The target is ribonuclease P protein component 1 from an Asgard archaeon, a subunit of the enzyme that trims precursor tRNAs. The site spans several strands and their neighbouring helices and loops, mixing charged and hydrophobic side chains.

Target: MTITPRNLIGHELVGLKAHVCDSRDPTLICRSGKIIGESKEMITLDTDTGNVLLPKSVCVFDITLPDRTVVRVDGEYLQGRPEDRLKKRLSRRW

Starting antibody Fv: VH: EVQLVQSGAEVKKPGASVKVSCKASGYTFTDYAIHWVRQAPGQGLEWIGYIHPANGFKTYRRKFQGRVTMTADTSTSTVYMELSSLRSEDTAVYYCAREGRYFRRYYYFDYWGQGTLVTVSS VL: DVQVTQSPSSLSASVGDRVTITCRSSQSIDFSFLISGLSWYLHKPGKAPQLLIYEISNRYSGVPDRFSGSGSGTDFTLTISSLQPEDFATYYCQQLYPSTWTFGQGTKVEIK

Co-folded model of the target and the binder:
Amino acid sequence: MTITPRNLIGHELVGLKAHVCDSRDPTLICRSGKIIGESKEMITLDTDTGNVLLPKSVCVFDITLPDRTVVRVDGEYLQGRPEDRLKKRLSRRW
Amino acid sequence: EVQLVQSGAEVKKPGASVKVSCKASGYTFTDYAIHWVRQAPGQGLEWIGYIHPANGFKTYRRKFQGRVTMTADTSTSTVYMELSSLRSEDTAVYYCAREGRYFRRYYYFDYWGQGTLVTVSS
Amino acid sequence: DVQVTQSPSSLSASVGDRVTITCRSSQSIDFSFLISGLSWYLHKPGKAPQLLIYEISNRYSGVPDRFSGSGSGTDFTLTISSLQPEDFATYYCQQLYPSTWTFGQGTKVEIK
Repeated sequence: MTITPRNLIGHELVGLKAHVCDSRDPTLICRSGKIIGESKEMITLDTDTGNVLLPKSVCVFDITLPDRTVVRVDGEYLQGRPEDRLKKRLSRRW
Repeated sequence: EVQLVQSGAEVKKPGASVKVSCKASGYTFTDYAIHWVRQAPGQGLEWIGYIHPANGFKTYRRKFQGRVTMTADTSTSTVYMELSSLRSEDTAVYYCAREGRYFRRYYYFDYWGQGTLVTVSS
Repeated sequence: DVQVTQSPSSLSASVGDRVTITCRSSQSIDFSFLISGLSWYLHKPGKAPQLLIYEISNRYSGVPDRFSGSGSGTDFTLTISSLQPEDFATYYCQQLYPSTWTFGQGTKVEIK
């Protein structure tokens, strides 16, 4: 299944490139690289200077999809694993 | 006071390249992304892409992919946009613009350069 | 590809008139996990564009109260409650989605 802006919430993020375009923690802004790990609360980014652990809830990401489309994603909505995000999305009010 | 000052007007032939500069002052250059927007004669505004000077992260509108290159020089607080394989349709005023920051809310252009006219003619 | 269409393309009005400009997007800007939104800019000949409204309805710093924005889904409006002489300009709406800043064609506001 091709990853799209609308289905990204239910897709595993490992393998995608990400750039922190904004964060409540200024020291995280412009951290950039390949996503190599993902937990409920964190993204692990492989950067030029080593691995960086990024709290999802305090970051806004520009994520590059396989078709080179860039999507700006609010990290608060990426909390949880893909299967949990997709399942709970149907039961949640926006 | 925040200022973005662009290089002067250019006249180019079809097939050539143009490199427009945008020098920033009055703020921390590496804290904000810089976008490029153009306006062809009689036309509206058209977004081209952006670069973040802190790490060189960039993205371009699909129609410009392969013809545009954006770079930043942090030592001079200057962003460059180079457009190659010029056609008459590329005749426009080119603006640089700073993307404002307000966490999760404000990702729009708060300060703009004065514009650079690029004319592509035989 | 998102397309953004403004109407009218131009209008004539007198000082003191209420002016309404509409903006329609081909794609809904649902407030979901994707950062998206709509803004309005004022552009006068020979000058750089100026931000008026961001995120549908928030006035940028220093923008007079007479400017207001509203809308949802695919339909948005900019309203000038009492047109002033300095308001003659072309107005652009701009949609952010997905990570693309797409401008409408513009609406030129002229004095009668």

All structures here are computed, and every outcome reflects a model's assessment of the interface rather than a measurement. Binder residues carry H: or L: for the heavy or light chain and are numbered sequentially along each; target residues have no prefix. Each round modifies the incumbent, the best design so far.

## Round 1

H:E99 forms a salt bridge with R72, while L:S32 grazes Y77 and W94. Is predicted binding lower or higher after H:E99D and L:S32Y?

Lower, so the starting design stays. The variant cannot be placed reliably on the target. Aspartate may fall short of R72, or tyrosine may crowd its surroundings.

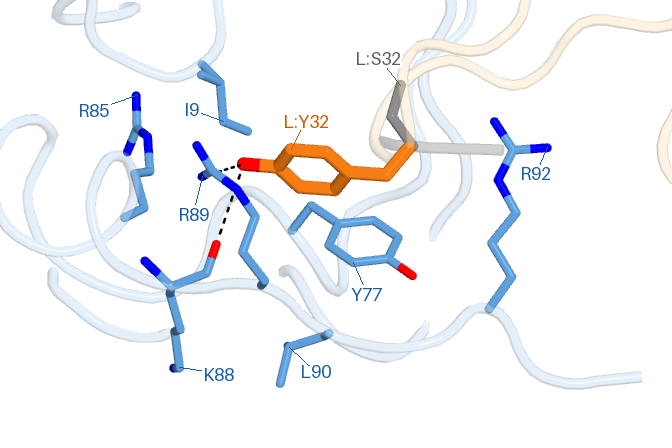
L:S32Y near Y77 and R89, with the old side chain gray, the new one orange and target residues blue. These views use one predicted model apiece and draw its polar contacts as dashes; the discussion ignores those that don't recur across predictions.

## Round 2

In CDR-L1, L:F33 rests against R6, I9 and Y77 and shares a backbone hydrogen bond with D74. Would you expect L:F33Y to destabilise the complex?

No, predicted stability stays about the same, and the substitution is dropped. Tyrosine keeps I9, Y77 and D74, reaches R89 and hydrogen-bonds to the P5 and R6 backbones. Those bonds may merely repay the cost of taking its hydroxyl out of water.

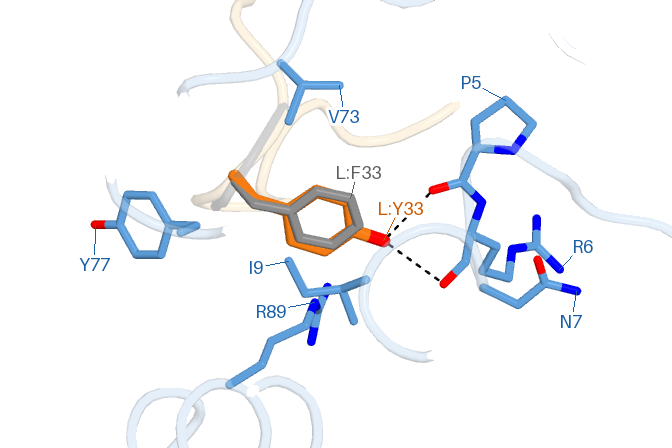
L:F33Y among P5, R6, I9 and Y77.

## Round 3

H:F103 lies against D22, S23, R24, V58 and V60, and L:L34 against P5 and V71. Is modelled binding diminished with H:F103Y and L:L34F?

No, it is essentially unchanged, and the incumbent stands. The tyrosine hydrogen-bonds to the V58 backbone and the phenylalanine adds V73, but L:F33 loses its bond to D74. Gains and losses plausibly cancel.

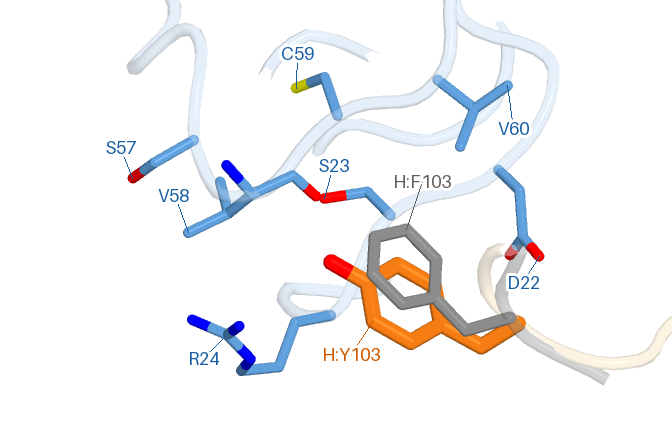
H:F103Y beside D22, S23, R24 and V58.

## Round 4

L:S32 only brushes the target, whereas L:F33 meets R6, I9, Y77 and D74. Does L:S32R with L:F33M help, hurt or make no difference?

The pair is predicted to be neutral and is not kept. Arginine finds no lasting partner, and methionine touches V73 in place of the ring's partners. The contacts do not explain why this costs so little.

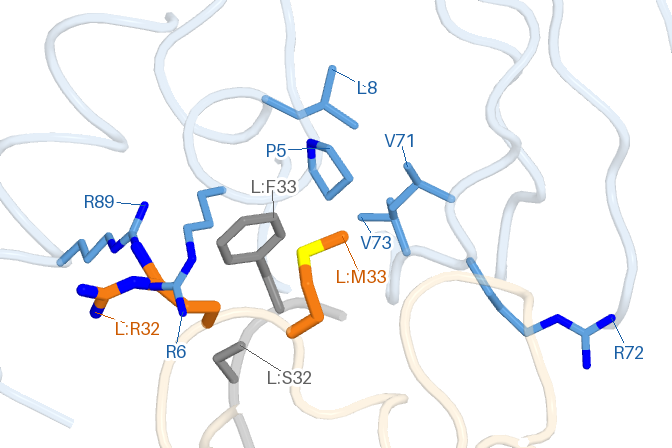
L:S32R and L:F33M near R6, V73 and R89.

## Round 5

In CDR-H2, H:Y50 hydrogen-bonds to D62 and H:F57 covers H19 and D62; L:L34 contacts P5 and V71. Suppose H:Y50T, H:F57S and L:L34Q are introduced. What happens to binding?

It is predicted to weaken, so the incumbent remains. Threonine and serine disengage, probably being too short to replace the rings, and glutamine retains only V71. Any of the three could contribute.

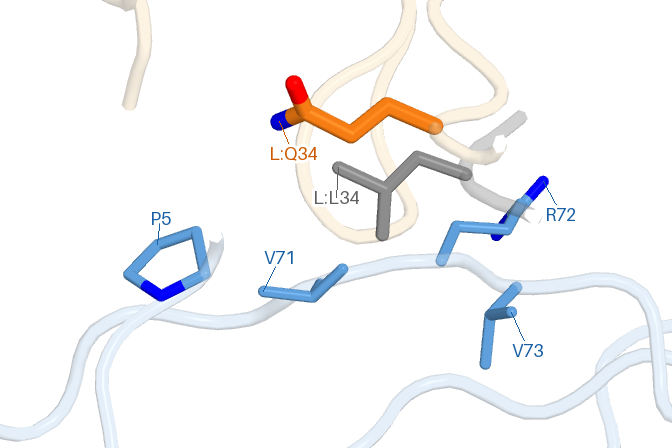
L:L34Q beside P5 and V71.

## Round 6

H:A54 sits against C30, and H:Y102 skims D22. True or false: a variant with H:A54G and H:Y102R is predicted to bind about as well as the incumbent?

False; its computed binding is better, and it becomes the incumbent. Glycine scarcely reaches C30, and arginine has no stable partner. Nearby, H:N55 gains S32, H:F57 gains V70 and H:R101 settles against D22, while H:F103 leaves D22, S23 and R24. The benefit may come indirectly, from the loops resettling.

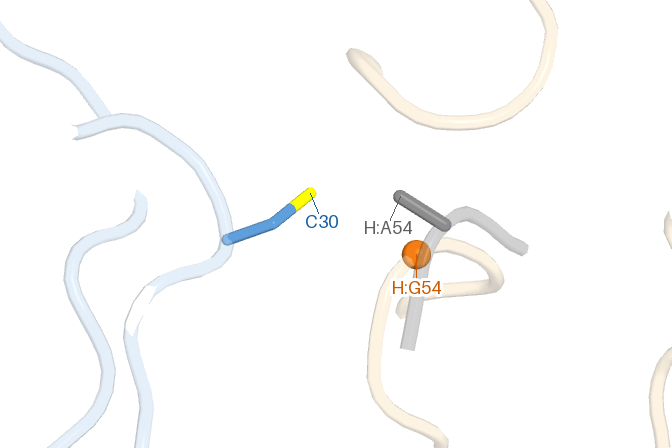
H:A54G next to C30.

## Round 7

In CDR-H3, H:E99 forms a salt bridge with R72, and H:R101 another with D22. Do H:E99D and H:R101K lower or raise predicted binding?

They lower it sharply, leaving no dependable model of the complex, and are discarded. Both preserve charge, so reach and geometry probably matter. H:E99D has now featured in two setbacks, though never alone.

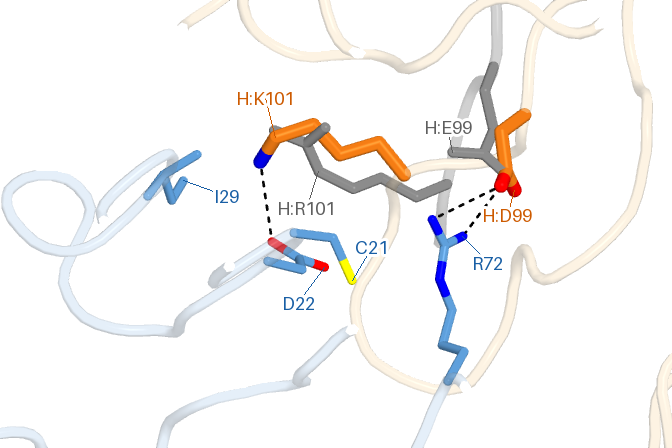
H:E99D and H:R101K with R72, D22 and I29.

## Round 8

H:D31 grazes I29, H:N55 hydrogen-bonds to H19 and the C30 backbone, and L:I35 lies against R72, pairing with its backbone. Would you expect H:D31I, H:N55S and L:I35E to destabilise the complex?

No, modelled stability is much the same, and the incumbent stays. Isoleucine leans on I29 and serine keeps the H19 bond, but glutamate loses hold of the target. A hydrophobic gain may offset that loss.

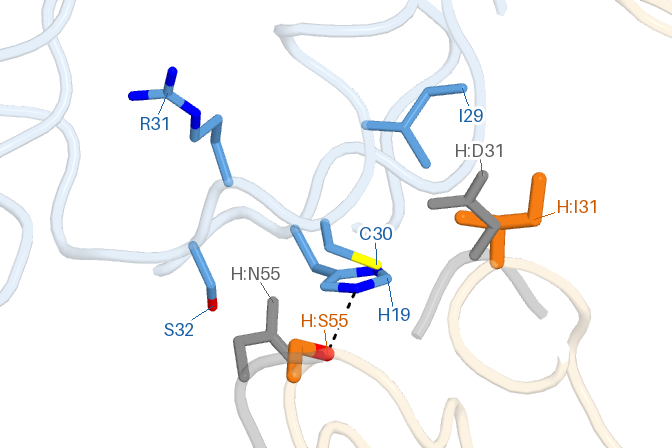
H:D31I and H:N55S near H19, I29 and C30.

## Round 9

H:Y50 hydrogen-bonds to D62, and L:L34 touches P5. Is predicted binding diminished in the variant carrying H:Y50K and L:L34W?

Yes, greatly, and neither is kept. No trustworthy arrangement emerges. Lysine may be a poor substitute for a rigidly held hydroxyl despite complementing D62's charge, or tryptophan may be too bulky.

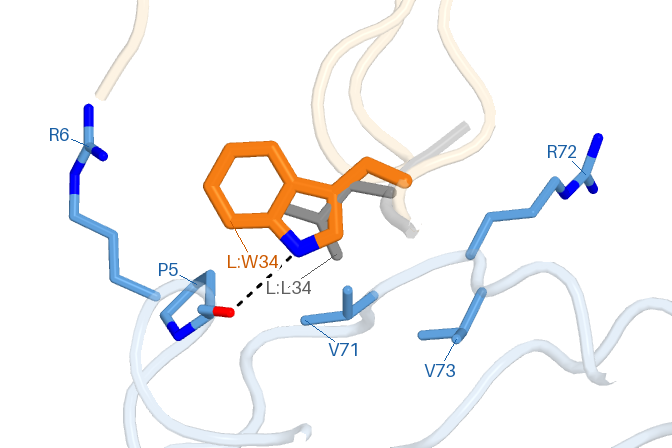
L:L34W near P5, V71 and V73.

## Round 10

L:L34 contacts P5, and L:P98 in CDR-L3 contacts P5 and V71. How would you rate L:L34F with L:P98G: helpful, harmful or neutral?

Harmful, by prediction, so the incumbent holds. Phenylalanine meets P5 and V71, glycine only skims V70, V71 and R72, and L:F33 loses its D74 bond. That bond also disappears in round 3, suggesting that L:L34F displaces its neighbour, although the lost proline contacts may matter too.

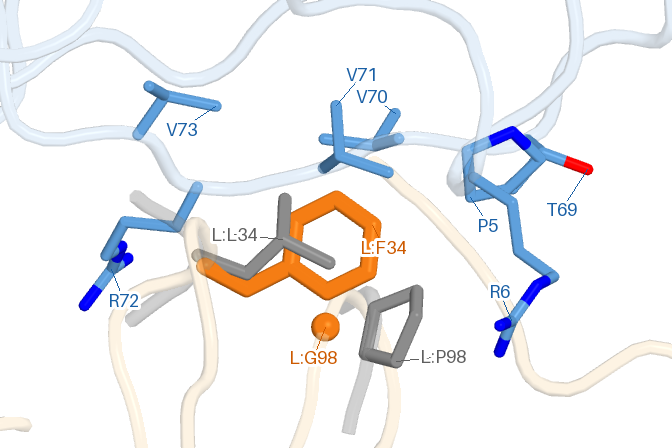
L:L34F and L:P98G around P5, V70, V71 and R72.

## Round 11

H:N55 hydrogen-bonds to H19 and the C30 backbone and rests against C30 and S32. Suppose H:N55D is introduced. How does binding respond?

It is predicted to improve, and this variant takes over. Aspartate keeps the H19 bond and trades the bond to C30 for one to S32. The substitution stands alone, so it earns the credit; a carboxylate probably accepts hydrogen bonds from these partners better than an amide.

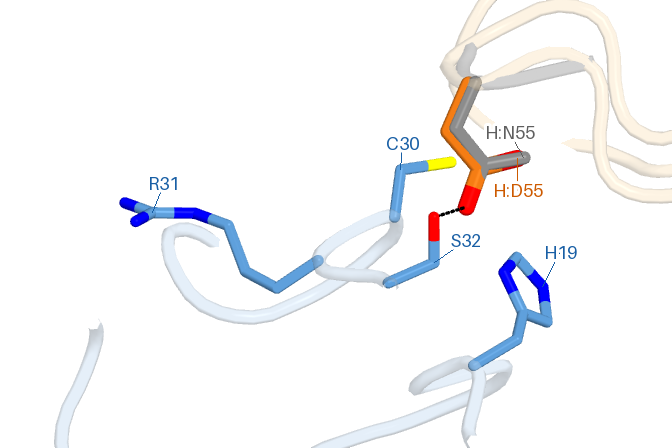
H:N55D with H19, C30 and S32.

## Round 12

H:H52 contacts H19 and C30, L:P98 contacts P5 and V71, and L:S99 pairs backbones with V70. True or false: H:H52Y, L:P98G and L:S99A together leave predicted binding about equal?

False; it improves, and all three carry forward. Tyrosine adds contact with C21 and hydrogen-bonds to its backbone. Alanine keeps the V70 bond and nestles against that residue, while glycine makes only glancing contact. The larger ring is a plausible contributor, but its effect is not isolated.

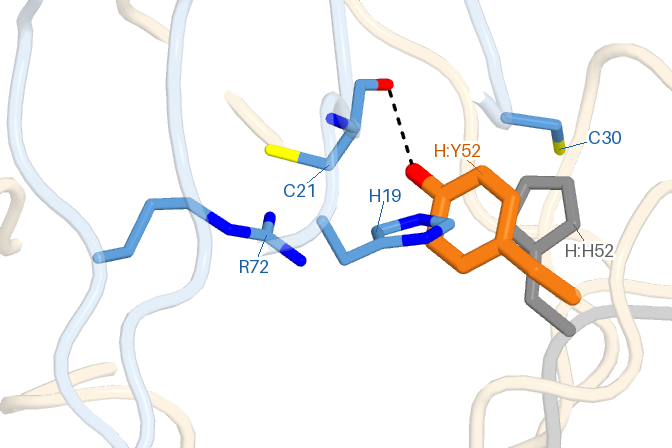
H:H52Y beside H19, C21 and C30.

## Round 13

H:Y52 covers H19, C21 and C30, while L:I35 lies along R72 and D74, bonded to the R72 backbone. Is computed binding lower or higher after H:Y52I and L:I35D?

Far lower, so the incumbent is retained. The variant has no reliable placement. Isoleucine may fit poorly where a flat ring lies, and aspartate may repel D74, although round 8 tolerates glutamate at that position.

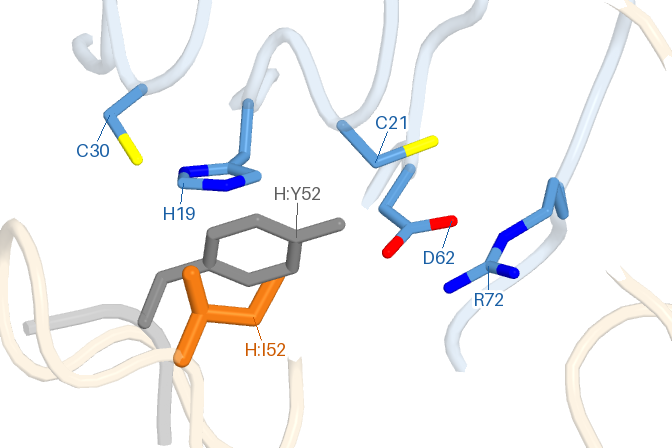
H:Y52I near H19, C21 and C30.

## Round 14

L:S32 brushes Y77, and L:A99 touches V70 and bonds to its backbone. Would you expect L:S32K and L:A99E to destabilise the complex?

No, the complex is predicted to be stabilised, and both are adopted. Lysine lies against Y77 and W94, pairing backbones with the latter. Glutamate exchanges V70 for P5, T69 and V71 and forms a salt bridge with R6. Either could drive the gain. Lysine's fit may matter more than its charge, since arginine finds no partner there in round 4.

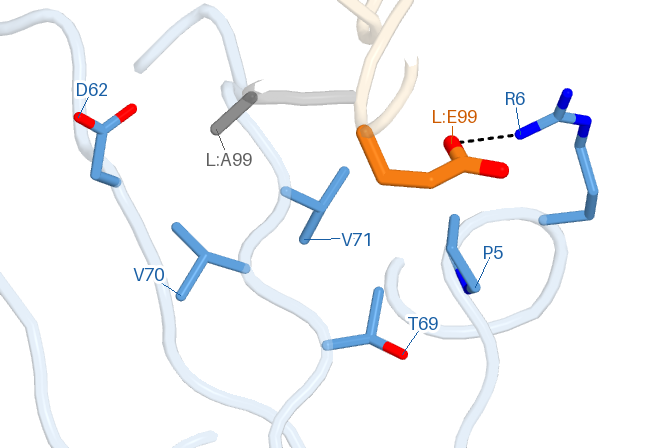
L:A99E among P5, R6, T69 and V71.

## Round 15

H:Y52 rests on H19, C21 and C30, and H:Y107 touches and hydrogen-bonds to D22. Is modelled binding diminished with H:Y52R and H:Y107K?

Yes, severely, and both are rejected. The complex is too uncertain to show contacts, but flexible cations probably cannot replace the rings' broad surfaces, and arginine may be repelled by nearby R72.

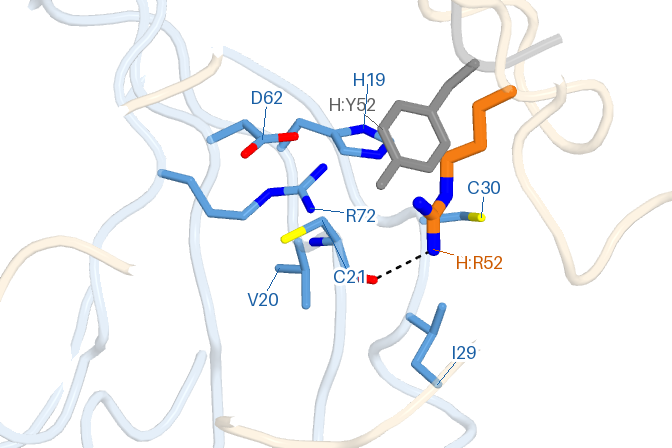
H:Y52R near H19, C21, C30 and R72.

## What the target wants

The best design comes from round 14 and is predicted to bind far better than the start. It carries H:H52Y, H:A54G, H:N55D, H:Y102R, L:S32K, L:P98G and L:S99E.

Final design: VH: EVQLVQSGAEVKKPGASVKVSCKASGYTFTDYAIHWVRQAPGQGLEWIGYIYPGDGFKTYRRKFQGRVTMTADTSTSTVYMELSSLRSEDTAVYYCAREGRRFRRYYYFDYWGQGTLVTVSS VL: DVQVTQSPSSLSASVGDRVTITCRSSQSIDFKFLISGLSWYLHKPGKAPQLLIYEISNRYSGVPDRFSGSGSGTDFTLTISSLQPEDFATYYCQQLYGETWTFGQGTKVEIK

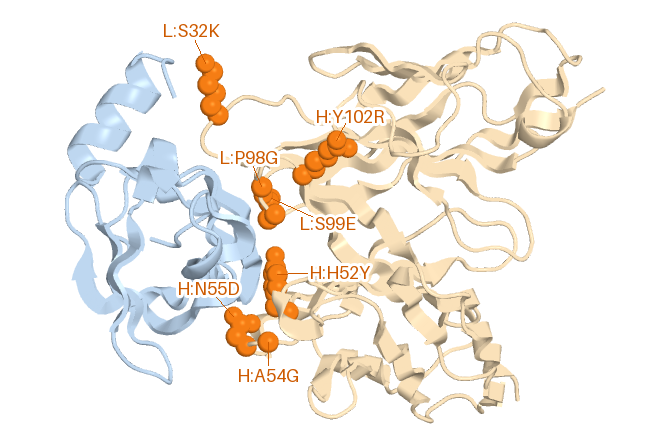
The final complex, with the target pale blue, the binder pale orange and side chains that differ from the start as orange spheres.

In CDR-H2, the predictions favor aromatics at H:Y50, H:Y52 and H:F57 over the surface formed by H19, C21, C30 and D62, with a short hydrogen-bond acceptor, H:D55, facing H19 and S32. In CDR-H3, they favor long, complementary charges: H:E99 for R72, H:R101 for D22 and H:R105 for D74, with H:Y107 also bonding to D22.

On the light chain, the favored design sets hydrophobic L:F33 and L:I35 along the stretch from R72 to D74, with backbone hydrogen bonds, though both positions tolerate some replacements. L:G98 also pairs with the R72 backbone, L:K32 lays a long side chain against Y77 and W94, and acidic L:E99 meets R6.

The predictions discourage shortening the CDR-H3 salt bridges, replacing the interface tyrosines with small, branched or cationic residues, and making L:L34 bulkier or polar. These cautions all rest on combined substitutions, so each is less certain than the preference for H:D55.